Researcher: The target is methionine aminopeptidase from Aurantimonas: MTDDEAAAEERNETLIAERGERAIYRFESKKPDGIWLTMYRGQDRIRMPDGRDIEAPAHPTFASEDQAREWLDARED

The starting antibody Fv, numbered sequentially along each chain (heavy, HC; light, LC), is: VH: QVQLVQSGAEVKKPGASVKVSCKASGYTFTDYVIHWVRQAPGQGLEWMGYILPEYGYTKYNEKFKGKATMTSDTSASTAYMELSSLRSDDTAVYYCARSTVRNFAFDYWGQGTTVTVSS VL: DIVMTQSPSTLSASVGDRVTITCKASQSIYLNLAWYQQKPGKAPKLLISDAFKLQSGVPSRFSGSGSGTEFTLTISSLQPDDFATYFCQQYFRRPVTFGQGTKLEIK

Modelled complex:
């Protein structure tokens, strides 16, 4: 599966909340049976030595908004 | 067709170094993450770290800091991992593997490079 | 580090059987789990990501379920090609960690 094929099976990505360099998004993902599920994704950023901010790899995926918000709030560690 | 082709098997003495290569084809090399994973004989899989080829940014499993050095050559679509100060317990199959930036599920793997360290 | 524990370690089954392999995480990884198949002398092959998303080209008899700390891989009708070792993998936190593997032997 290519990234383009994986992206085609997702839709309606919407920013839900941000805290510092973290954000959480809601989106829909298509199951093999054709049913769309609501899922959530976290996004973090990395500060490069040259000063650029880039998107951190490994965007965690959650089954509920509460789980995503728990991740967002846990950042203080 | 996405493919990761690794360099051939290596036999080394303790104290030596080895550099394993991983040549990518069939996709845009700088759009994906390259990981290194080892599998010692009769043991499970251990994640060693990743490189973002676009930026040269690396992140290592703490267990392998000082042992492994990951680099890439974007003009050659090739990732490298060098292991230093080899010991007999470094004997393993070493894989490169690809993931998207979204998640670290490894959708394509190299064929593996066996590194044998013996006196 | 998040410890991934698989059960059973070895599973024997006949062609046509429904088999289930379980993976347990030492702490919640939400949906951030992958399943792999590995045959002797070969690299692992990705079957499932995000606990339930079937990888392109993987037969539909494979399915995944679970969230949080307990996950299952199910093969609905075992085929001869399914003889292999199966690994789960979490990618919620670094370092990425794998289960110890489940060897599926076909009677």
């Amino acid at each position: 599966m290519t990234d383009d094929e994986a992206a085609a099976e997702e839709r309606n990505e919407t920013l839900i909340a941000e805290r510092g360099e973290r954000a959480i998004y809601r989106f829909e993902s298509k199951k093999p049976d054709g049913i769309w599920l609501t899922m959530y994704r976290g996004q973090d950023r990395i500060r490069m030595p040259d000063g650029r901010d880039i998107e951190a790899p490994a965007h965690p995926t959650f089954a509920s908004e509460d789980q995503a918000r728990e991740w967002l709030d846990a950042r203080e560690d | 067709q996405v493919q990761l082709v690794q360099s051939g098997a290596e036999v080394k003495k303790p104290g030596a170094s080895v550099k394993v290569s991983c040549k990518a084809s069939g996709y845009t090399f700088t759009d994906y993450v390259i990981h290194w994973v080892r599998q010692a004989p009769g043991q499970g899989l251990e994640w060693m770290g990743y490189i973002l080829p676009e930026y040269g940014y690396t992140k290592y499993n703490e267990k392998f800091k000082g042992k492994a050095t990951m680099t890439s050559d974007t003009s050659a679509s090739t990732a490298y991992m060098e292991l230093s100060s080899l010991r007999s317990d470094d004997t393993a199959v070493y894989y490169c593997a690809r993931s998207t930036v979204r998640n670290f599920a490894f959708d394509y793997w190299g064929q593996g490079t066996t590194v044998t360290v013996s006196s | 580090d998040i410890v991934m524990t698989q059960s059973p370690s070895t599973l024997s089954a006949s062609v046509g059987d429904r088999v289930t392999i379980t993976c347990k995480a030492s702490q919640s990884i939400y949906l951030n789990l992958a399943w792999y198949q590995q045959k002797p002398g070969k690299a692992p092959k990705l079957l499932i990501s995000d606990a339930f998303k079937l990888q392109s080209g993987v037969p539909s008899r494979f399915s995944g379920s679970g969230s949080g700390t307990e996950f299952t891989l199910t093969i609905s009708s075992l085929q001869p090609d399914d003889f292999a070792t199966y690994f789960c993998q979490q990618y919620f936190r670094r370092p990425v960690t794998f289960g110890q593997g489940t060897k599926l032997e076909i009677k």

Modeller: All structures and binding outcomes here are computed rather than measured.

Researcher: Can HC Arg102 to Thr, with LC Leu31 to Ile and Lys53 to Asn, be regarded as beneficial?

Modeller: No, it is predicted to be detrimental. HC Arg102 and LC Lys53 both lose salt bridges to target Glu10, and LC Ile31 misses leucine's contacts with target Thr61 and Ala63. Removing both positive charges from an acidic patch probably contributes. The start remains the reference.

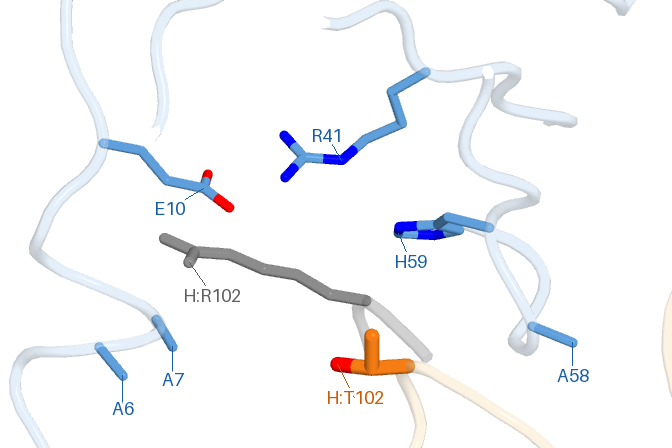
HC Arg102 to Thr near target Glu10 and His59, with the old side chain gray, the new orange and target residues blue. Each close-up shows one of several predicted models, with close polar atoms joined by dashes; a bond that most other predictions lack is treated as absent in the text.

Researcher: Briefly, what is the expected effect of HC Thr100 to Ile and Arg102 to His, with LC Asn32 to Arg?

Modeller: Greatly diminished binding is expected. In the reference, HC Arg102 pairs with target Glu10, and LC Asn32 hydrogen-bonds to target Thr61's backbone. The mutant cannot be placed reliably, so its contacts are unknown.

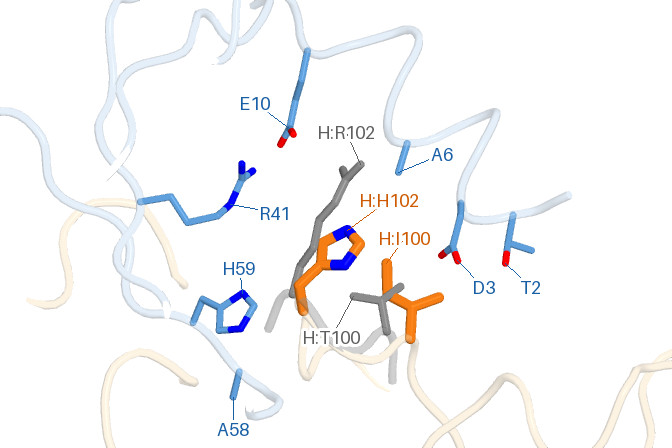
HC Arg102 to His and Thr100 to Ile near target Asp3 and Glu10.

Researcher: After HC Tyr108 to Asp and LC Lys53 to Arg, does the antibody bind more or less avidly?

Modeller: More avidly, the prediction suggests, making this the reference. LC Arg53 keeps lysine's bonds to target Glu10 and Ser29 and adds packing against Glu10, perhaps through its broader guanidinium group. HC Asp108 makes no lasting contact, while HC Arg102 gains a salt bridge to target Glu13. Neither substitution can be credited alone.

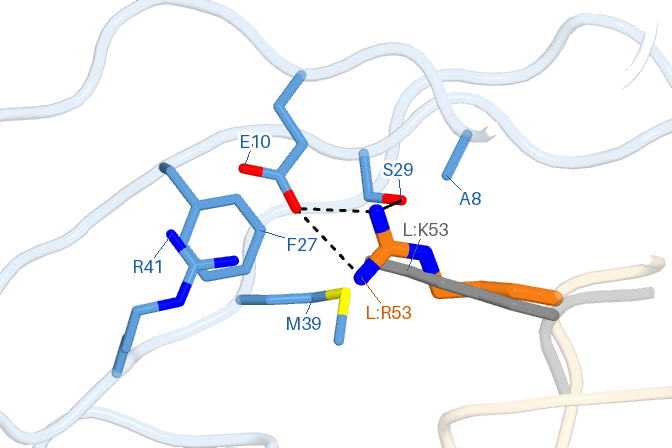
LC Lys53 to Arg near target Glu10, Ser29 and Arg41.

Researcher: Is HC Tyr50 to Met, with LC Tyr30 to His and Asn32 to Tyr, neutral?

Modeller: No, it is predicted to be highly detrimental. The original residues meet target Pro57, Glu70 and Thr61, respectively, among others. Bulk at LC position 32 may fit poorly, but without a trustworthy pose that is conjecture.

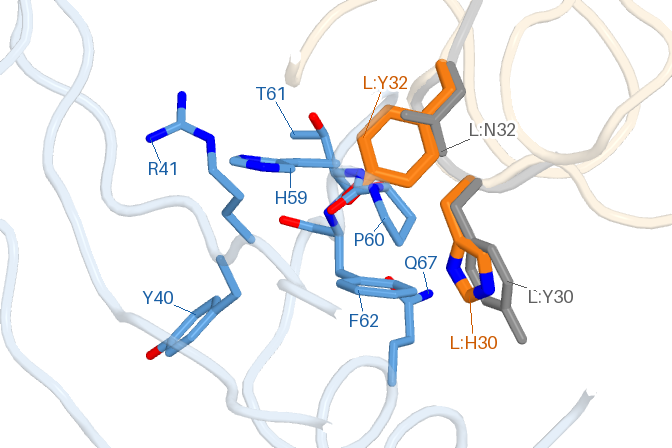
LC Asn32 to Tyr and Tyr30 to His, overlaid on the reference pose near target Thr61, Phe62 and Gln67.

Researcher: Is HC Phe104 to Tyr, with LC Asp50 to Ser and Arg93 to Asn, worse than the reference?

Modeller: Yes, predicted binding is worse. HC Tyr104 still rests on target Pro57 and Ala58. However, LC Ser50 leaves target Met39 and only grazes Thr61, and LC Arg53 loses its hydrogen bond to target Ser29. LC Asp50 may help position that arginine.

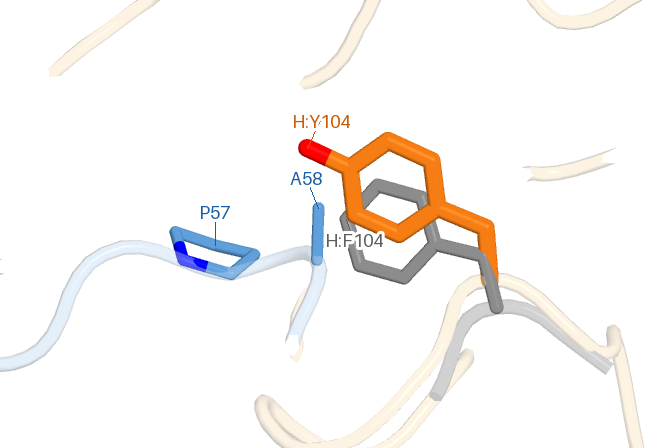
HC Phe104 to Tyr beside target Pro57 and Ala58.

Researcher: Can HC Val101 to Ala with LC Leu31 to Glu be considered beneficial?

Modeller: No, it is modelled as detrimental. HC Ala101 retains the backbone hydrogen bond to target Ala58. LC Glu31 trades packing along target Thr61, Phe62 and Ala63 for a salt bridge to target Lys31, possibly a poor exchange. HC Arg102 also loses target Glu13.

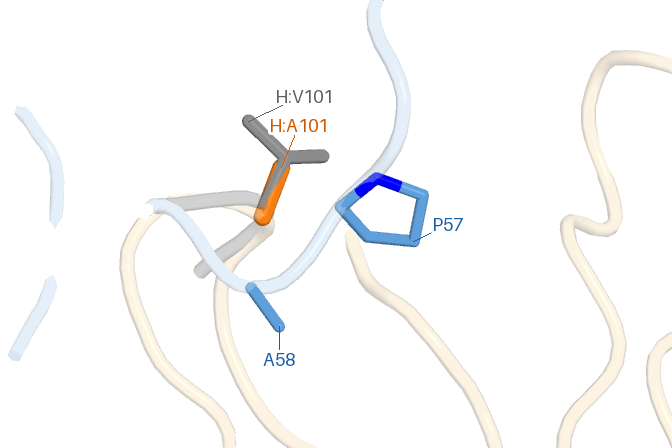
HC Val101 to Ala beside target Pro57 and Ala58.

Researcher: What should I expect from HC Thr100 to Ser and Val101 to Gly, with LC Leu31 to Ile?

Modeller: Enhanced binding is expected, and this becomes the reference. HC Ser100 brushes target Pro57, and HC Gly101's backbone bonds to target His59 instead of Ala58. LC Ile31 preserves leucine's packing. Smaller residues may let the HC loop settle differently, though no substitution is isolated.

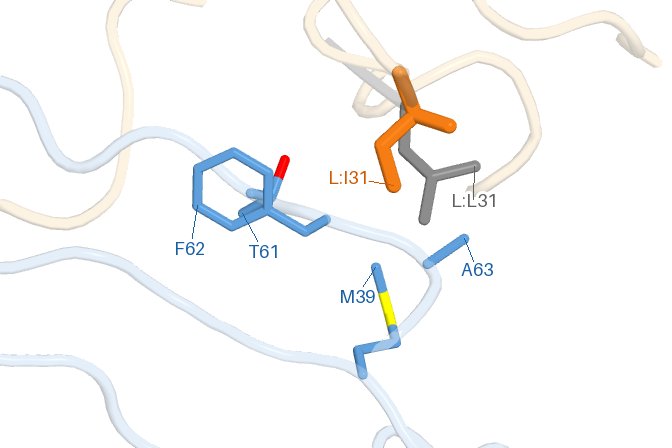
LC Leu31 to Ile beside target Thr61, Phe62 and Ala63.

Researcher: After HC Phe106 to Leu and Asp107 to Gln, is binding more or less avid?

Modeller: Apparently neither; predicted binding looks unchanged, so the reference stays. Neither original residue holds the target steadily, and HC Gln107 merely skims target Asp3.

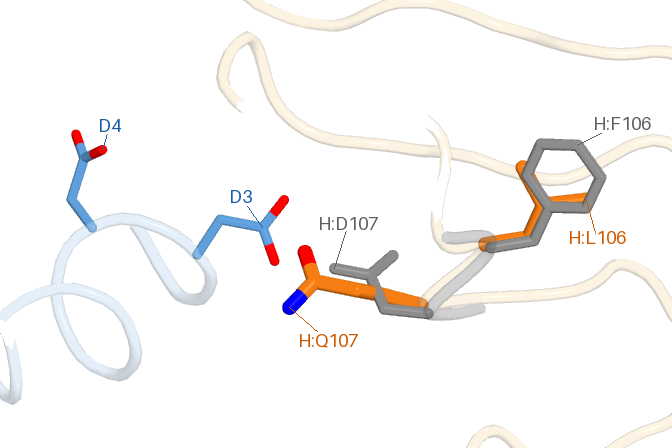
HC Asp107 to Gln and Phe106 to Leu, with target Asp3 and Asp4.

Researcher: Is HC Tyr32 to Trp and Tyr57 to Glu, with LC Asp50 to Asn, a neutral combination?

Modeller: No, it is computed to be strongly detrimental, and the pose shifts. HC Tyr57 covers target Ile46, Met48 and Pro49, a hydrophobic patch that glutamate hardly reaches and probably suits poorly. LC Asn50 loses aspartate's contacts with target Met39 and Thr61, although HC Trp32 picks up target Met1.

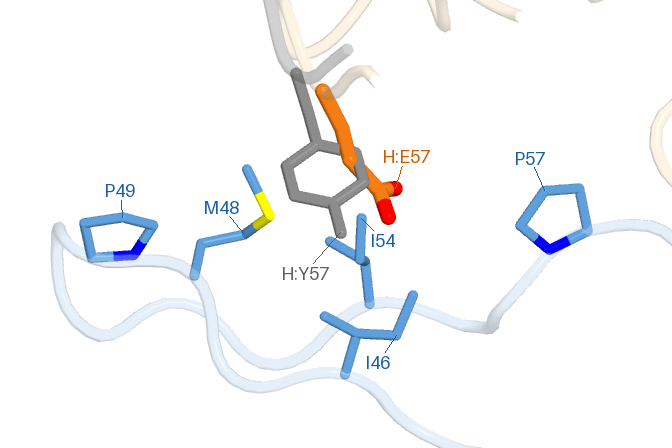
HC Tyr57 to Glu near target Ile46, Met48 and Pro49.

Researcher: Is the mutant with HC Asp107 to Gln and Asp108 to Tyr worse than the reference?

Modeller: No, they are comparable in the predictions, and the reference stands. Neither position engages the target steadily before or after. HC Gly101 loses its bond to target His59 without evident cost.

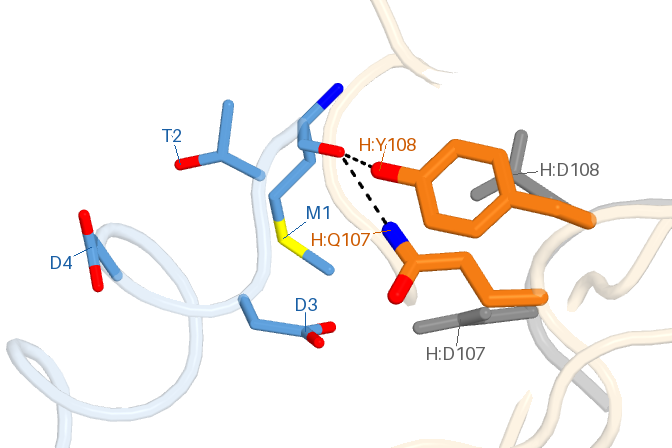
HC Asp107 to Gln and Asp108 to Tyr, with target Met1 through Asp4.

Researcher: Can HC Arg102 to Ala, with LC Ile31 to Leu and Arg53 to Lys, count as beneficial?

Modeller: No, a large loss is predicted. HC Ala102 keeps its backbone bond to target His59 but loses the Glu10 salt bridge and Arg41 packing. LC Lys53 retains target Glu10 but releases Ser29, while LC Leu31 preserves the packing. The arginine replacements seem the likelier causes.

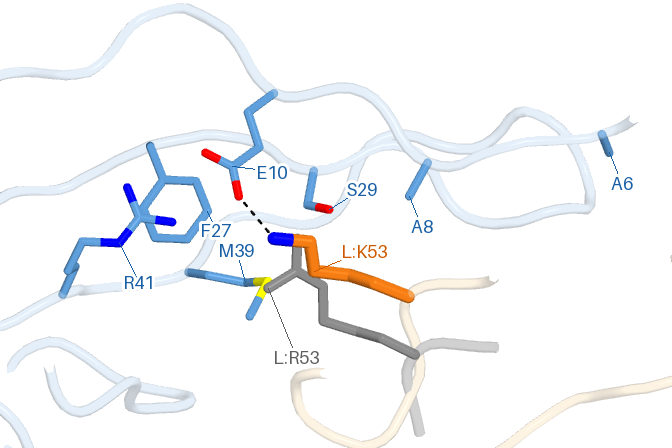
LC Arg53 to Lys near target Glu10, Ser29 and Met39.

Researcher: In short, what is expected of LC Ser56 to His, Phe92 to Asn and Arg93 to Tyr?

Modeller: Sharply diminished binding is expected. LC Phe92 lies against target Pro60 and Trp71, whereas the smaller, polar asparagine only brushes Pro60. The other two positions have marginal contact at most, so losing the aromatic ring plausibly matters most.

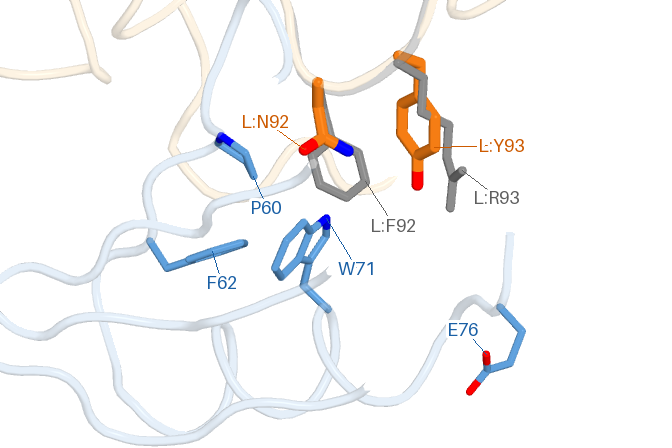
LC Phe92 to Asn and Arg93 to Tyr near target Pro60, Trp71 and Glu76.

Researcher: After LC Arg53 to Lys and Arg93 to Leu, does it bind more or less avidly?

Modeller: Much less avidly, as modelled. LC Lys53 keeps its bonds to target Glu10 and Ser29 but leaves Met39, and LC Leu93 loses a glancing contact with target Glu76. Hydrogen bonds to target His59 and Thr61 disappear elsewhere. These changes don't clearly explain so large a drop.

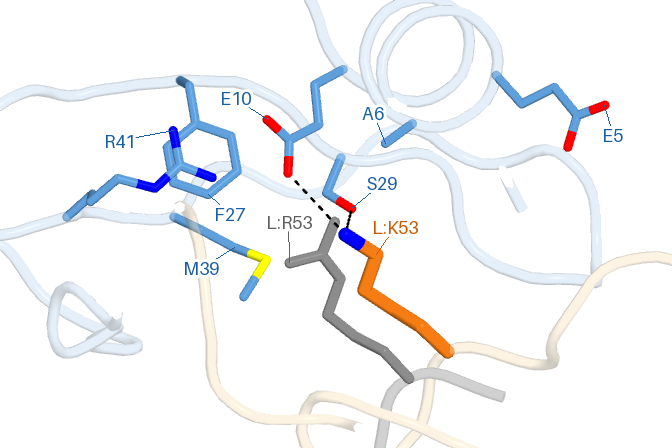
LC Arg53 to Lys beside target Glu10, Phe27 and Met39.

Researcher: Is HC Tyr55 to Gln and Phe104 to Leu, with LC Leu54 to Phe, neutral?

Modeller: Yes, it is predicted to be neutral and is not carried forward. HC Gln55 keeps target Ile54 but loses Met48, HC Leu104 still covers target Pro57 and Ala58, and LC Phe54 settles against target Pro32. Gains and losses may cancel.

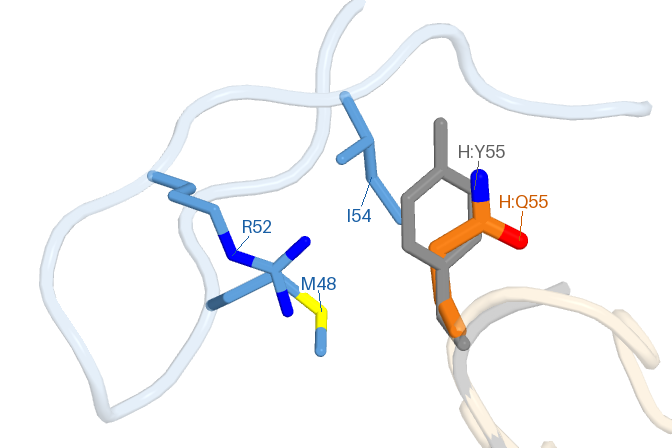
HC Tyr55 to Gln near target Met48, Arg52 and Ile54.

Researcher: Is the mutant with HC Arg102 to Lys, Asp107 to Gln and Asp108 to Tyr worse than the reference?

Modeller: No, it is predicted to be better and becomes the reference. HC Lys102 pairs with target Glu13 instead of Glu10, adding packing and another hydrogen bond at His59. HC Gln107 now meets target Ala6, and HC Tyr108 hydrogen-bonds to target Asp4. Those two substitutions are neutral without lysine, so it appears decisive in this setting.

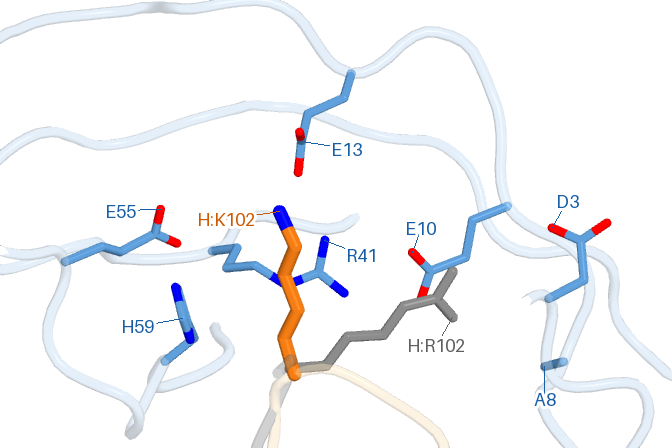
HC Arg102 to Lys near target Glu10, Glu13 and His59.

Researcher: Can HC Gly26 to Tyr and Asp31 to Val be regarded as beneficial?

Modeller: No, they are predicted to be inconsequential, and the reference stays. HC position 26 has no stable contact either way, and HC Val31 gives up aspartate's apparently dispensable contact with target Met1.

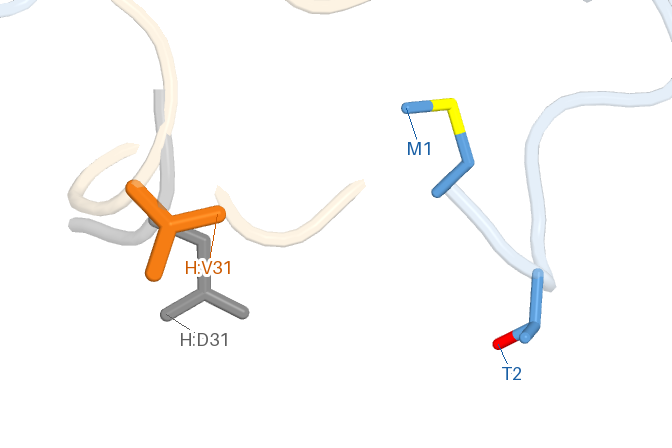
HC Asp31 to Val near target Met1 and Thr2.

Researcher: Which design is best overall?

Modeller: The current reference, predicted to bind far better than the start, with a confidently modelled interface. It carries HC Ser100, Gly101, Lys102 and Gln107 and LC Ile31 and Arg53, with HC Tyr108 restored: VH: QVQLVQSGAEVKKPGASVKVSCKASGYTFTDYVIHWVRQAPGQGLEWMGYILPEYGYTKYNEKFKGKATMTSDTSASTAYMELSSLRSDDTAVYYCARSSGKNFAFQYWGQGTTVTVSS VL: DIVMTQSPSTLSASVGDRVTITCKASQSIYINLAWYQQKPGKAPKLLISDAFRLQSGVPSRFSGSGSGTEFTLTISSLQPDDFATYFCQQYFRRPVTFGQGTKLEIK

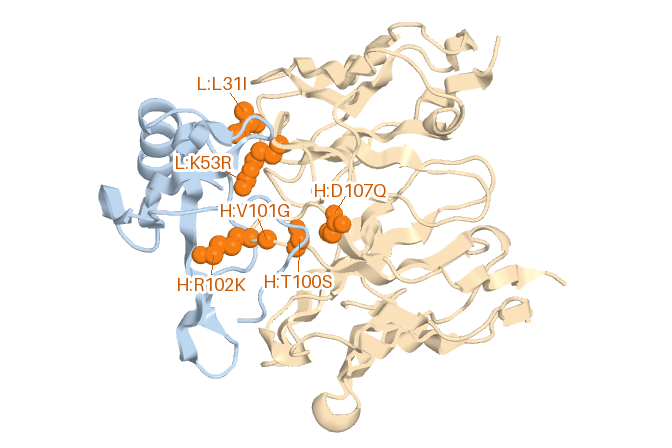
The final complex, with the target pale blue, the binder pale orange and side chains differing from the start as orange spheres.

Researcher: What does this target want from a binder?

Modeller: The predictions favor positive charges facing target Glu10 and Glu13, supplied by LC Arg53 and HC Lys102 despite nearby target Arg41. They also favor hydrophobic cover: HC Tyr57 on target Ile46 and Met48, LC Phe92 on target Pro60 and Trp71, and an aliphatic LC residue 31 along target Thr61 to Ala63. Compact, polar LC Asn32 and Asp50 hydrogen-bond to target Thr61, while small residues appear to suit HC positions 100 and 101.

The predictions disfavor removing either positive charge, making those hydrophobic contacts polar, enlarging LC Asn32 or replacing LC Asp50. Every mutant replacing LC Arg93 also fares worse, despite its scant contact. Because the substitutions come in groups, these preferences remain inferences.